An aspartate on a loop of the target, a cysteine hydrolase from Oscillospiraceae, was the most distinctive residue of the site: the starting nanobody met it with a salt bridge, a hydrogen bond and nonpolar packing. All structures and binding effects described here were computed, not measured in a laboratory.

Target sequence: MGNLQKFDKLDHAAILIVDITKEFLVSDGVKVVAESEAIVKPNQDLIAAGRAAGVPILYCNDTHRPGKPDAEFELCSDHCFAGTPGAEVIDQLAPQPQDYQIPKRRYSAFFQTDLDITLRELGVKNVIVTGVLTNICVRSTVHDAFFLGYRVFVPADCCQGSSKAIHDAALWDIDHYYGYVTDSATAIRLLSR

Starting nanobody: QVQLVESGGGLVQPGGSLRLSCVASGFTSSSYIMNWFRQAPGKEREFVAGVYTAYDYTYYADSVKGRFTVSRDDAKNTVYLQMNSLKPEDTGVYYCKRDIPGTFEFLWGQGTQVTVSS

This is the structural model for those sequences.
């Protein structure tokens, strides 16, 4: 865990939920994230706390065009086609009408999306980033958030990577160079102040 | 250990039909995405049609909509491409592309030649 002792509370915060979708978490789809069921409850708790504190919740999900050229699919298997259940958030974390949905199709929630404009209009300075994969879409989102001047917090128990070793390595880099690795319980306490 | 083998290609006159097969071996999952691509001489490989089996969702390139149909026989681990009303521009090598279960990786088949000429 990074040095969180210097933070009494997180104001001007937002919660970014990255790719916690049926494609990646539900066995009926193209399941690519082993053991990811464990992140559901911590994310539920974090979202509930964020809503209670008036914190914006933003769902940032892969959304690809079926049948159209997409360079990502030269490197990895096809996934998250727009208009299919696979691209939808899992039922346990279902978005509410006031929440934001930010479609993306190149890993980072910021890259070529309206996320940055949206966060600026909301006055956000601190972002909490959760989701899958810790080492890909979460990591890319953390990098862009840091580059754009946001303070970044990553609750480790709200994220899942390609393997434990890869997950831990990504969190190590985040905690040393891009932001603060924490857990859902700590993030909830900081939001509730 | 995992393989994709296309078959069913051949020479056919314009307006004719062919049915391509993509047989997968070494795969254990009944949930997958499979796409058909084609490549004409001197051109890049292009998407033709696909299936997302978990949601029984099929999708097609505009150039083949209404003429081509994707279907499958899960017991034989086979996906089909029914090609009707064939045109000379449908000529090319047809490939299937399928995910490797539990990964972000995928495989290509070796391809099967389709030639539409009078």
């Amino acid at each position: 865990m990074g040095n969180l002792q210097k933070f009494d509370k997180l104001d001007h915060a937002a919660i970014l939920i990255v790719d916690i979708t049926k494609e990646f978490l539900v066995s009926d789809g193209v399941k690519v994230v082993a053991e990811s069921e464990a992140i559901v409850k911590p994310n539920q708790d974090l979202i509930a706390a964020g809503r209670a504190a008036g914190v914006p919740i933003l769902y940032c999900n892969d959304t690809h065009r079926p049948g159209k050229p997409d360079a990502e699919f030269e490197l990895c298997s096809d996934h998250c086609f727009a208009g299919t259940p696979g691209a939808e958030v899992i039922d346990q974390l279902a978005p509410q009408p006031q929440d934001y949905q930010i479609p993306k199709r190149r890993y980072s929630a910021f890259f070529q999306t309206d996320l940055d404009i949206t966060l600026r209009e909301l006055g956000v300075k601190n972002v909490i980033v959760t989701g899958v994969l810790t080492n890909i879409c979460v990591r890319s989102t953390v990098h862009d958030a840091f580059f754009l001047g946001y303070r970044v917090f990553v609750p480790a128990d709200c994220c899942q990577g390609s393997s434990k070793a890869i997950h831990d390595a990504a969190l190590w880099d985040i905690d040393h160079y891009y932001g603060y690795v924490t857990d859902s319980a700590t993030a909830i306490r900081l939001l509730s102040r | 250990q995992v393989q994709l083998v296309e078959s069913g290609g051949g020479l056919v006159q314009p307006g004719g039909s062919l049915r391509l097969s993509c047989v997968a071996s070494g795969f254990t999952s009944s949930s997958y995405i499979m796409n058909w691509f084609r490549q004409a001489p001197g051109k890049e490989r292009e998407f033709v049609a696909g299936v997302y089996t978990a949601y029984d969702y099929t999708y097609y390139a505009d150039s083949v909509k209404g003429r081509f149909t994707v279907s499958r026989d899960d017991a034989k681990n086979t996906v089909y491409l029914q090609m009707n009303s064939l045109k000379p521009e449908d000529t090319g090598v047809y490939y299937c592309k399928r995910d490797i279960p539990g990964t972000f990786e995928f495989l290509w088949g070796q391809g099967t030649q389709v030639t539409v000429s009078s």

Numbering ran sequentially along each chain, without an antibody scheme, making that aspartate Asp78. Every replacement was made in the binder, starting from the running best.

## Variant 1: positions 57 and 106

The replacements p.Tyr57Asp/p.Phe106Leu removed a CDR2 ring lying against target Pro66 and Thr84, and a CDR3 ring against target Glu74, Cys76 and Ser77. With both applied, predicted binding was greatly reduced. No reliable pose emerged. Lost aromatic packing was a plausible cause, though neither replacement could be blamed alone.

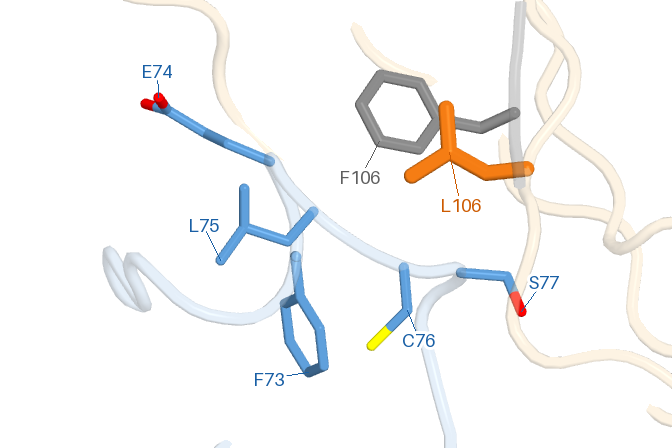
The p.Phe106Leu site, with the old side chain gray, the new one orange and target residues Phe73 to Ser77 blue. Each close-up shows one of several predicted models, with close polar atoms joined by dashes; the text goes by what most predictions agree on, which may be fewer bonds.

## Variant 2: positions 99 and 102

In CDR3, p.Asp99Gln/p.Gly102Pro changed an aspartate that grazed target Val30 and Ser77 and a glycine that grazed target Lys31. The model suggested that affinity stayed about where it was, and the pair was not kept. Both new residues remained marginal, also brushing target Val32, while binder Phe104 gained contact with target His79.

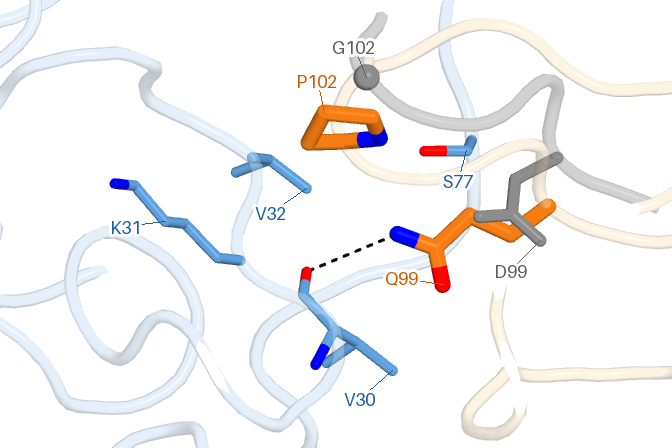
The p.Asp99Gln/p.Gly102Pro sites beside target Val30, Lys31, Val32 and Ser77.

## Variant 3: positions 31 and 52

Before p.Ser31Leu/p.Tyr52Phe, the CDR1 serine hydrogen-bonded to the backbone of target Asp28. The CDR2 tyrosine hydrogen-bonded to target Glu23 and lay against it, Val30, Phe81 and Thr84. In this variant, predicted recognition was far poorer than in the running best. The binder could not be placed with confidence. Each replacement removed a bonding hydroxyl, and either loss may have mattered.

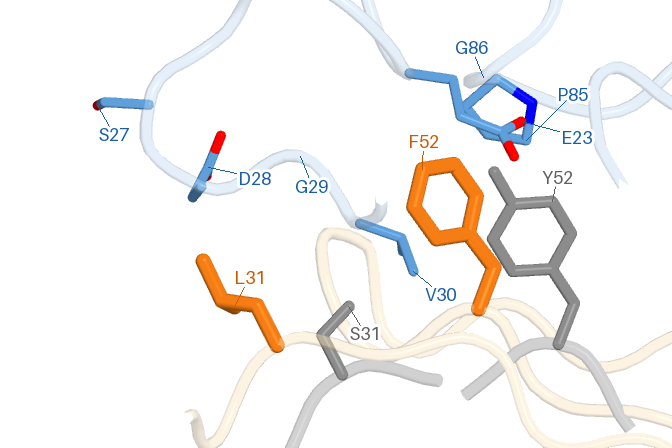
The p.Ser31Leu/p.Tyr52Phe sites near target Glu23, Asp28 and Val30.

## Variant 4: position 35

The replacement p.Asn35Trp changed a CDR1 amide that hydrogen-bonded to target Asp78. Per the model, binding moved downward. No dependable structure resulted, but the bulky indole probably could not fit where a small polar group had met the carboxylate.

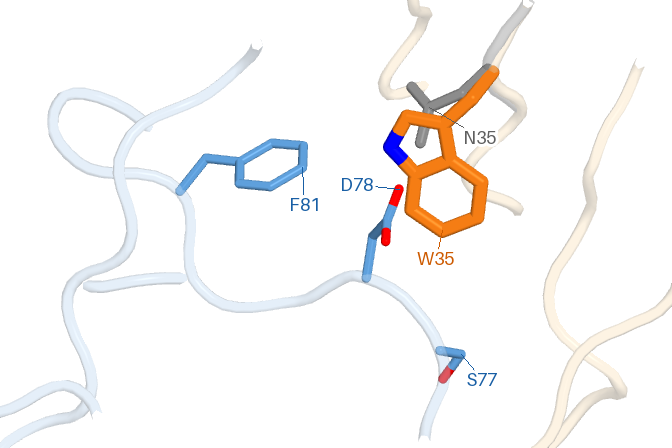
The p.Asn35Trp variant laid onto the earlier pose, with target Ser77, Asp78 and Phe81.

## Variant 5: positions 33 and 57

Through p.Ile33Thr/p.Tyr57Thr, threonines replaced the CDR1 isoleucine touching target Val30, Asp78 and Phe81 and the ring touching target Pro66 and Thr84. Computed affinity fell, and the pose was uncertain. Short, polar threonine presumably covered these surfaces less well at one or both positions.

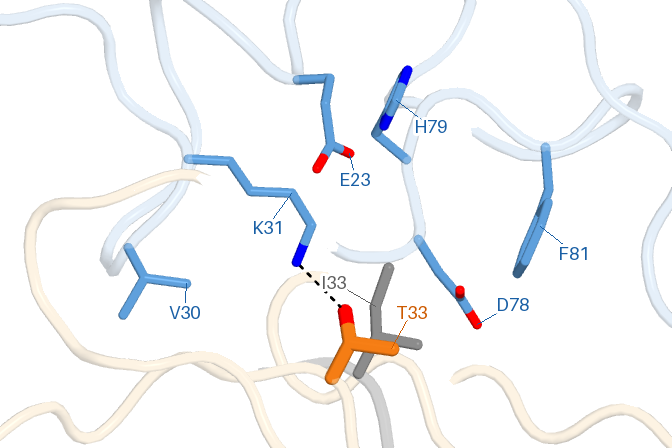
The p.Ile33Thr site among target Val30, Asp78 and Phe81.

## Variant 6: positions 33 and 106

The pair p.Ile33Met/p.Phe106Trp lengthened the side chain facing target Val30, Asp78 and Phe81 and enlarged the ring on target Glu74, Cys76 and Ser77. With these applied, modelled binding was sharply reduced, and no trustworthy pose was found. Both positions stayed hydrophobic, which suggested that shape mattered too.

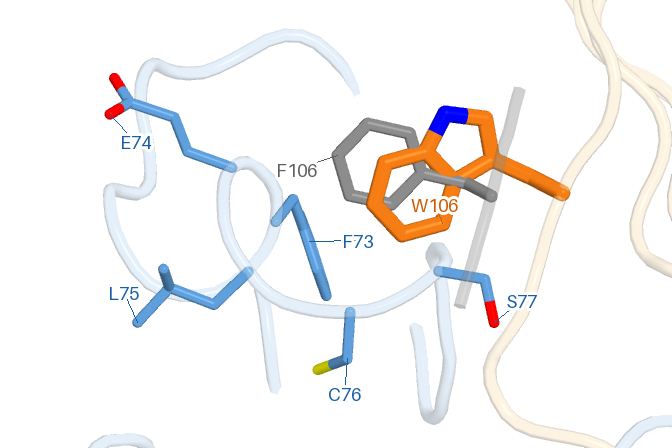
The p.Phe106Trp site against target residues Phe73 to Ser77.

## Variant 7: positions 52 and 54

In p.Tyr52Leu/p.Ala54Gly, the binder exchanged the tyrosine contacting target Glu23, Val30, Phe81 and Thr84, and an alanine that just reached target Asp28. The model suggested lower affinity than before, without settling on an arrangement. Loss of the phenol may have been responsible, or glycine may have loosened CDR2.

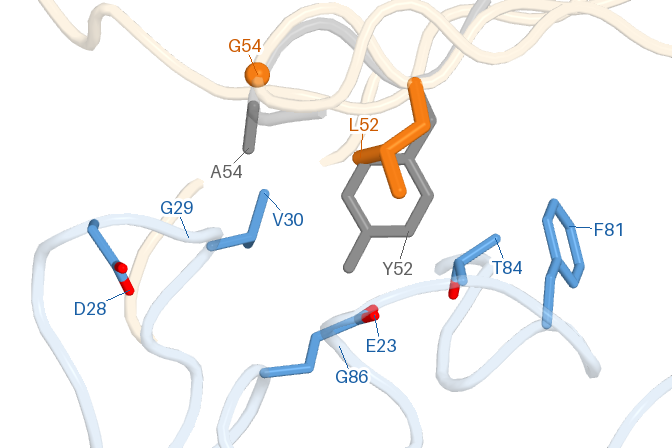
The p.Tyr52Leu/p.Ala54Gly sites with target Glu23, Asp28, Val30 and Phe81.

## Variant 8: positions 30 and 57

The replacements p.Ser30Asp/p.Tyr57Phe altered a serine with no lasting target contact and took the hydroxyl off the ring on target Pro66 and Thr84. Predicted recognition improved, and this variant became the running best.

Binder Phe57 kept those partners and added target Phe81, while binder Asp30 still had none. Elsewhere, binder Asp99 formed a salt bridge with target Lys31. A plain ring may have suited the largely nonpolar patch, although its contribution was not isolated.

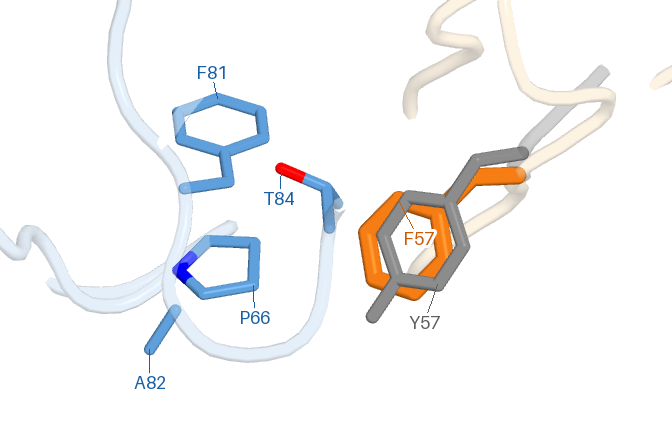
The p.Tyr57Phe site beside target Pro66, Phe81, Ala82 and Thr84.

## Variant 9: position 57

Next, p.Phe57Gln put an amide in place of the ring resting on target Pro66, Phe81 and Thr84. Per the model, binding moved downward. Glutamine only skimmed target Gly83 and Thr84, and neighbouring CDR2 contacts rearranged. This single replacement supported the inference that the patch favored a broad aromatic face, consistent with the earlier aspartate and threonine variants.

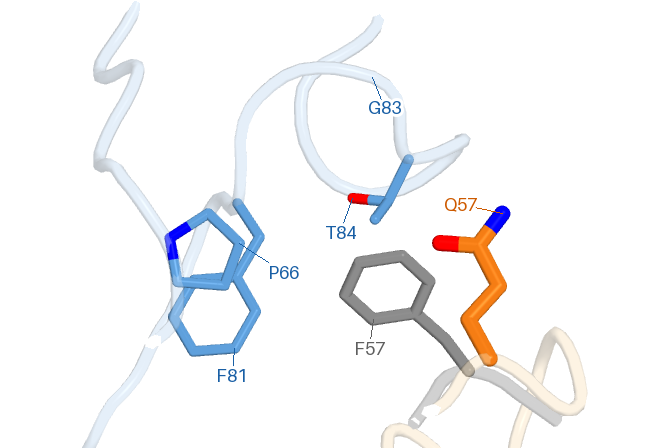
The p.Phe57Gln site with target Pro66, Phe81, Gly83 and Thr84.

## Variant 10: positions 33 and 99

Through p.Ile33Tyr/p.Asp99Ser, the binder was modified at the isoleucine on target Val30, Asp78 and Phe81 and the aspartate paired with target Lys31. Its predicted affinity fell.

Binder Tyr33 hydrogen-bonded to target Glu23, while binder Tyr52 lost that bond and its packing against target Val30 and Phe81. Binder Ser99 touched target Ser77 but could form no salt bridge. The tyrosines may have competed for one partner, and the lost charge may have added to the cost.

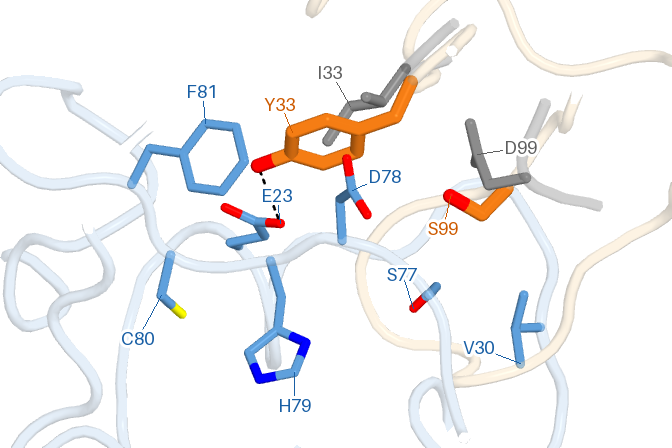
The p.Ile33Tyr/p.Asp99Ser sites near target Glu23, Val30, Ser77 and Phe81.

## Variant 11: position 33

On its own, p.Ile33Glu changed the residue lying against target Val30, Asp78 and Phe81. With it applied, expected binding was greatly reduced, and no convincing pose remained. A carboxylate here would probably be partly buried among nonpolar groups and repelled by target Asp78.

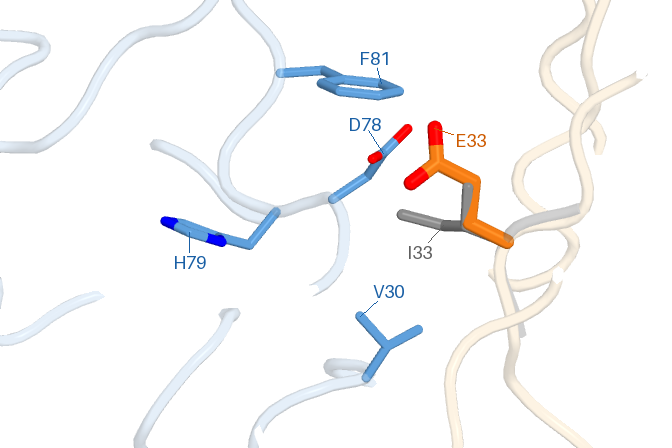
The p.Ile33Glu variant laid onto the earlier pose, with target Val30, Asp78, His79 and Phe81.

## Variant 12: position 104

The replacement p.Phe104Asp changed a CDR3 residue whose ring touched target Phe24, Lys31, Cys76 and Leu133, and whose backbone hydrogen-bonded to target Ser77. The model suggested higher affinity than before, and the replacement was carried forward.

Binder Asp104 kept the backbone-to-backbone bond and formed a salt bridge with target Lys31, which binder Asp99 relinquished. The ring's packing disappeared, as did some CDR2 contacts with target Phe81 and Gly86. A well-placed charge apparently outweighed those losses.

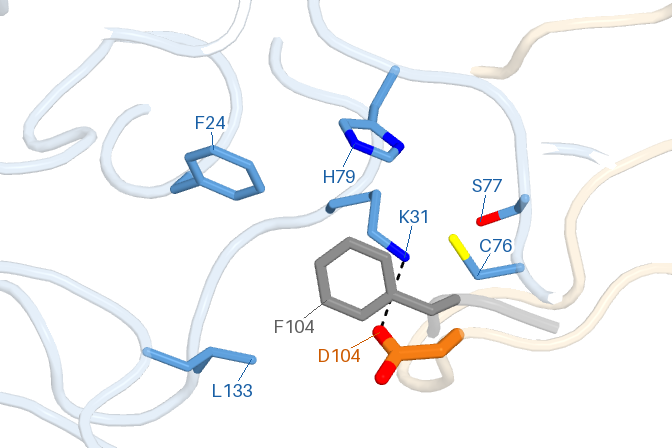
The p.Phe104Asp site among target Phe24, Lys31, Cys76, Ser77 and Leu133.

## Variant 13: positions 30 and 35

The pair p.Asp30Lys/p.Asn35Gln reversed a charge with no stable target partner and lengthened the amide bonded to target Asp78. Modelled recognition improved over the running best, and both were kept. Binder Gln35 made the same hydrogen bond, and binder Lys30 remained unengaged, so the contacts did not explain the gain.

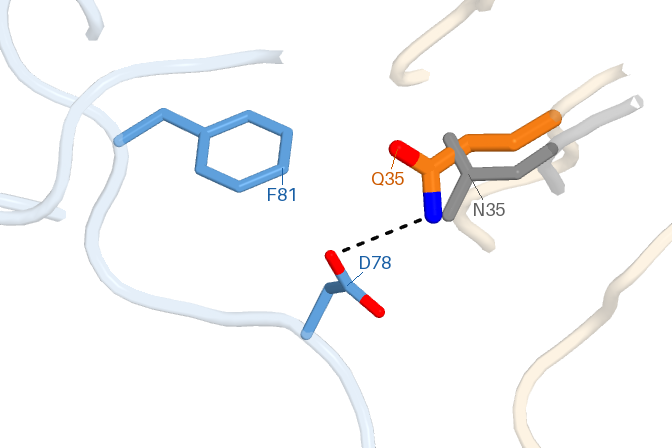
The p.Asn35Gln site beside target Asp78 and Phe81.

## Variant 14: position 52

Before p.Tyr52Trp, the tyrosine lay against target Glu23 and Val30, hydrogen-bonding to the former and to the backbone of the latter. Per the model, binding moved steeply downward. The pose was unresolved, but the larger indole, lacking a hydroxyl, probably could not reproduce that bonding geometry.

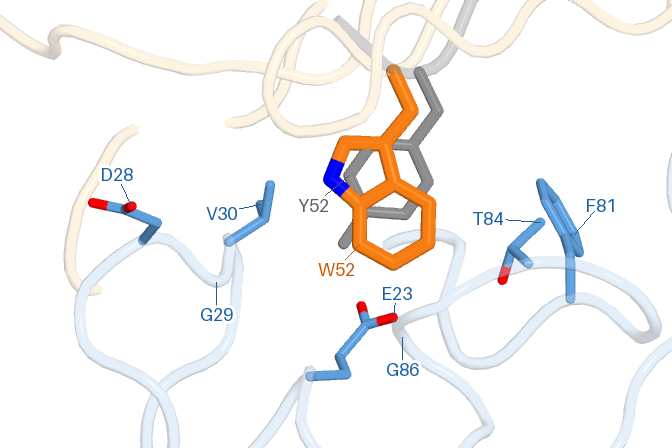
The p.Tyr52Trp site near target Glu23, Val30, Phe81 and Thr84.

## Variant 15: positions 33 and 59

Through p.Ile33Val/p.Tyr59Leu, smaller side chains replaced the isoleucine on target Val30, Asp78 and Phe81 and the CDR2 tyrosine on target Pro66, Gly67 and Phe81. Computed affinity fell a long way, with no secure placement of the binder. Trimming both neighbours of target Phe81 may have left gaps around its ring.

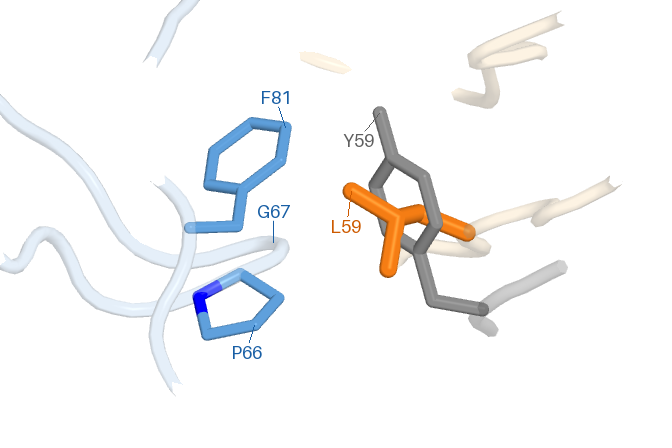
The p.Tyr59Leu site against target Pro66, Gly67 and Phe81.

## Variant 16: positions 32 and 54

The replacements p.Tyr32Phe/p.Ala54Tyr involved a CDR1 tyrosine that brushed target Val30 and an alanine now resting on target Asp28. With both applied, predicted binding was reduced. The new residues kept the same partners, leaving the decline unexplained.

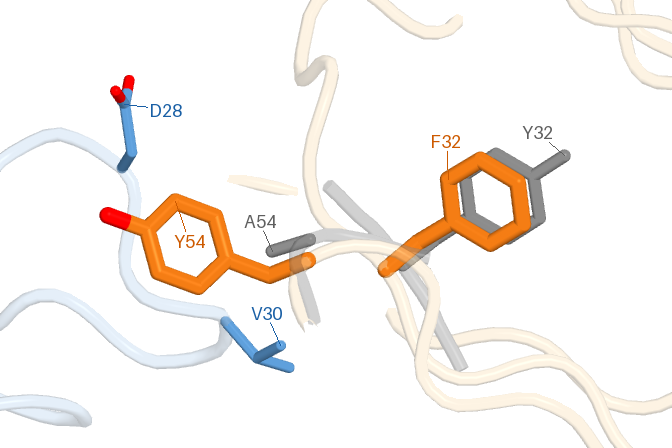
The p.Tyr32Phe/p.Ala54Tyr sites with target Asp28 and Val30.

## Variant 17: positions 31 and 52

In p.Ser31Thr/p.Tyr52Arg, the binder exchanged the serine bonded to the backbone of target Asp28 and the tyrosine bonded to target Glu23 and Val30. The model suggested far lower affinity than before.

Binder Thr31 bonded to the backbones of target Asp28 and Gly29. Binder Arg52 formed a salt bridge with target Glu23 and bonded to the backbone of target Asp78. However, the pose shifted, parting binder Ile33 from target Asp78 and Phe81, and binder Ala54 from target Asp28. The new polar bonds seemingly could not repay the disturbed packing.

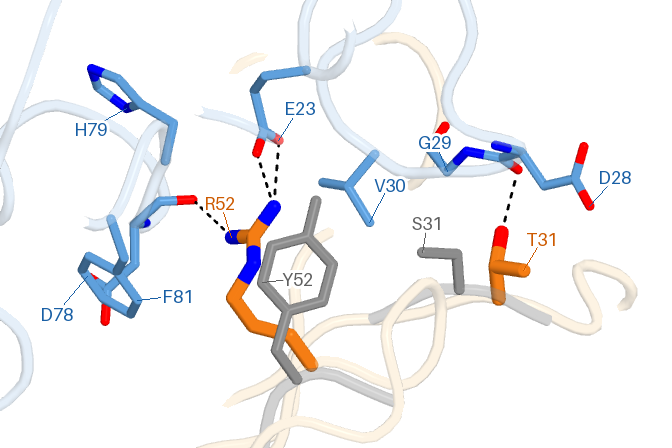
The p.Ser31Thr/p.Tyr52Arg sites near target Glu23, Asp28, Gly29, Asp78 and Phe81.

## What the predictions favored

The overall best was variant 13, predicted to bind far better than the starting nanobody, from which it differed by p.Ser30Lys/p.Asn35Gln/p.Tyr57Phe/p.Phe104Asp.

Final sequence: QVQLVESGGGLVQPGGSLRLSCVASGFTSKSYIMQWFRQAPGKEREFVAGVYTAYDFTYYADSVKGRFTVSRDDAKNTVYLQMNSLKPEDTGVYYCKRDIPGTDEFLWGQGTQVTVSS

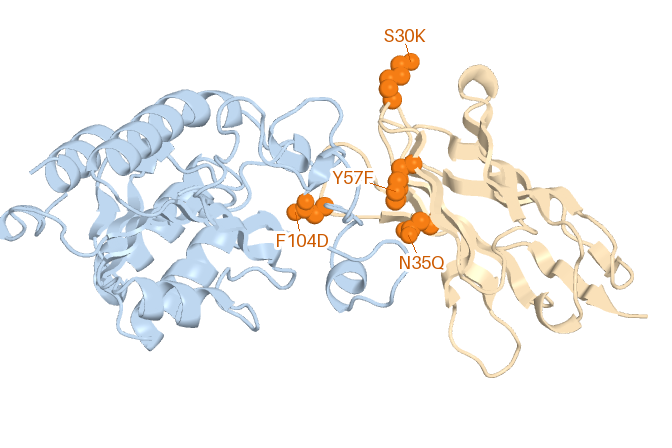
The final complex, with the target pale blue, the binder pale orange and side chains that differ from the start as orange spheres.

The predictions favored a binder that met target Asp78 with an amide at position 35 and the positive charge of Lys97, although that lysine was never varied. At binder position 104, they preferred an acid facing target Lys31 to a phenyl ring.

Around target Val30, Pro66 and Phe81, they favored closely fitted packing from binder Ile33, Phe57 and Tyr59. Binder Tyr52 supplied both a ring and a hydroxyl for target Glu23, binder Ser31 held the backbone of target Asp28, and binder Phe106 covered target Glu74, Cys76 and Ser77. The evidence for positions 31, 59 and 106 came only from paired replacements.

The clearest things to avoid in the binder were an acid at position 33, tryptophan at 35 or 52, and a polar, nonaromatic side chain at 57. Every variant that replaced binder Ile33 or Tyr52 was predicted to bind less well, even when it made new hydrogen bonds.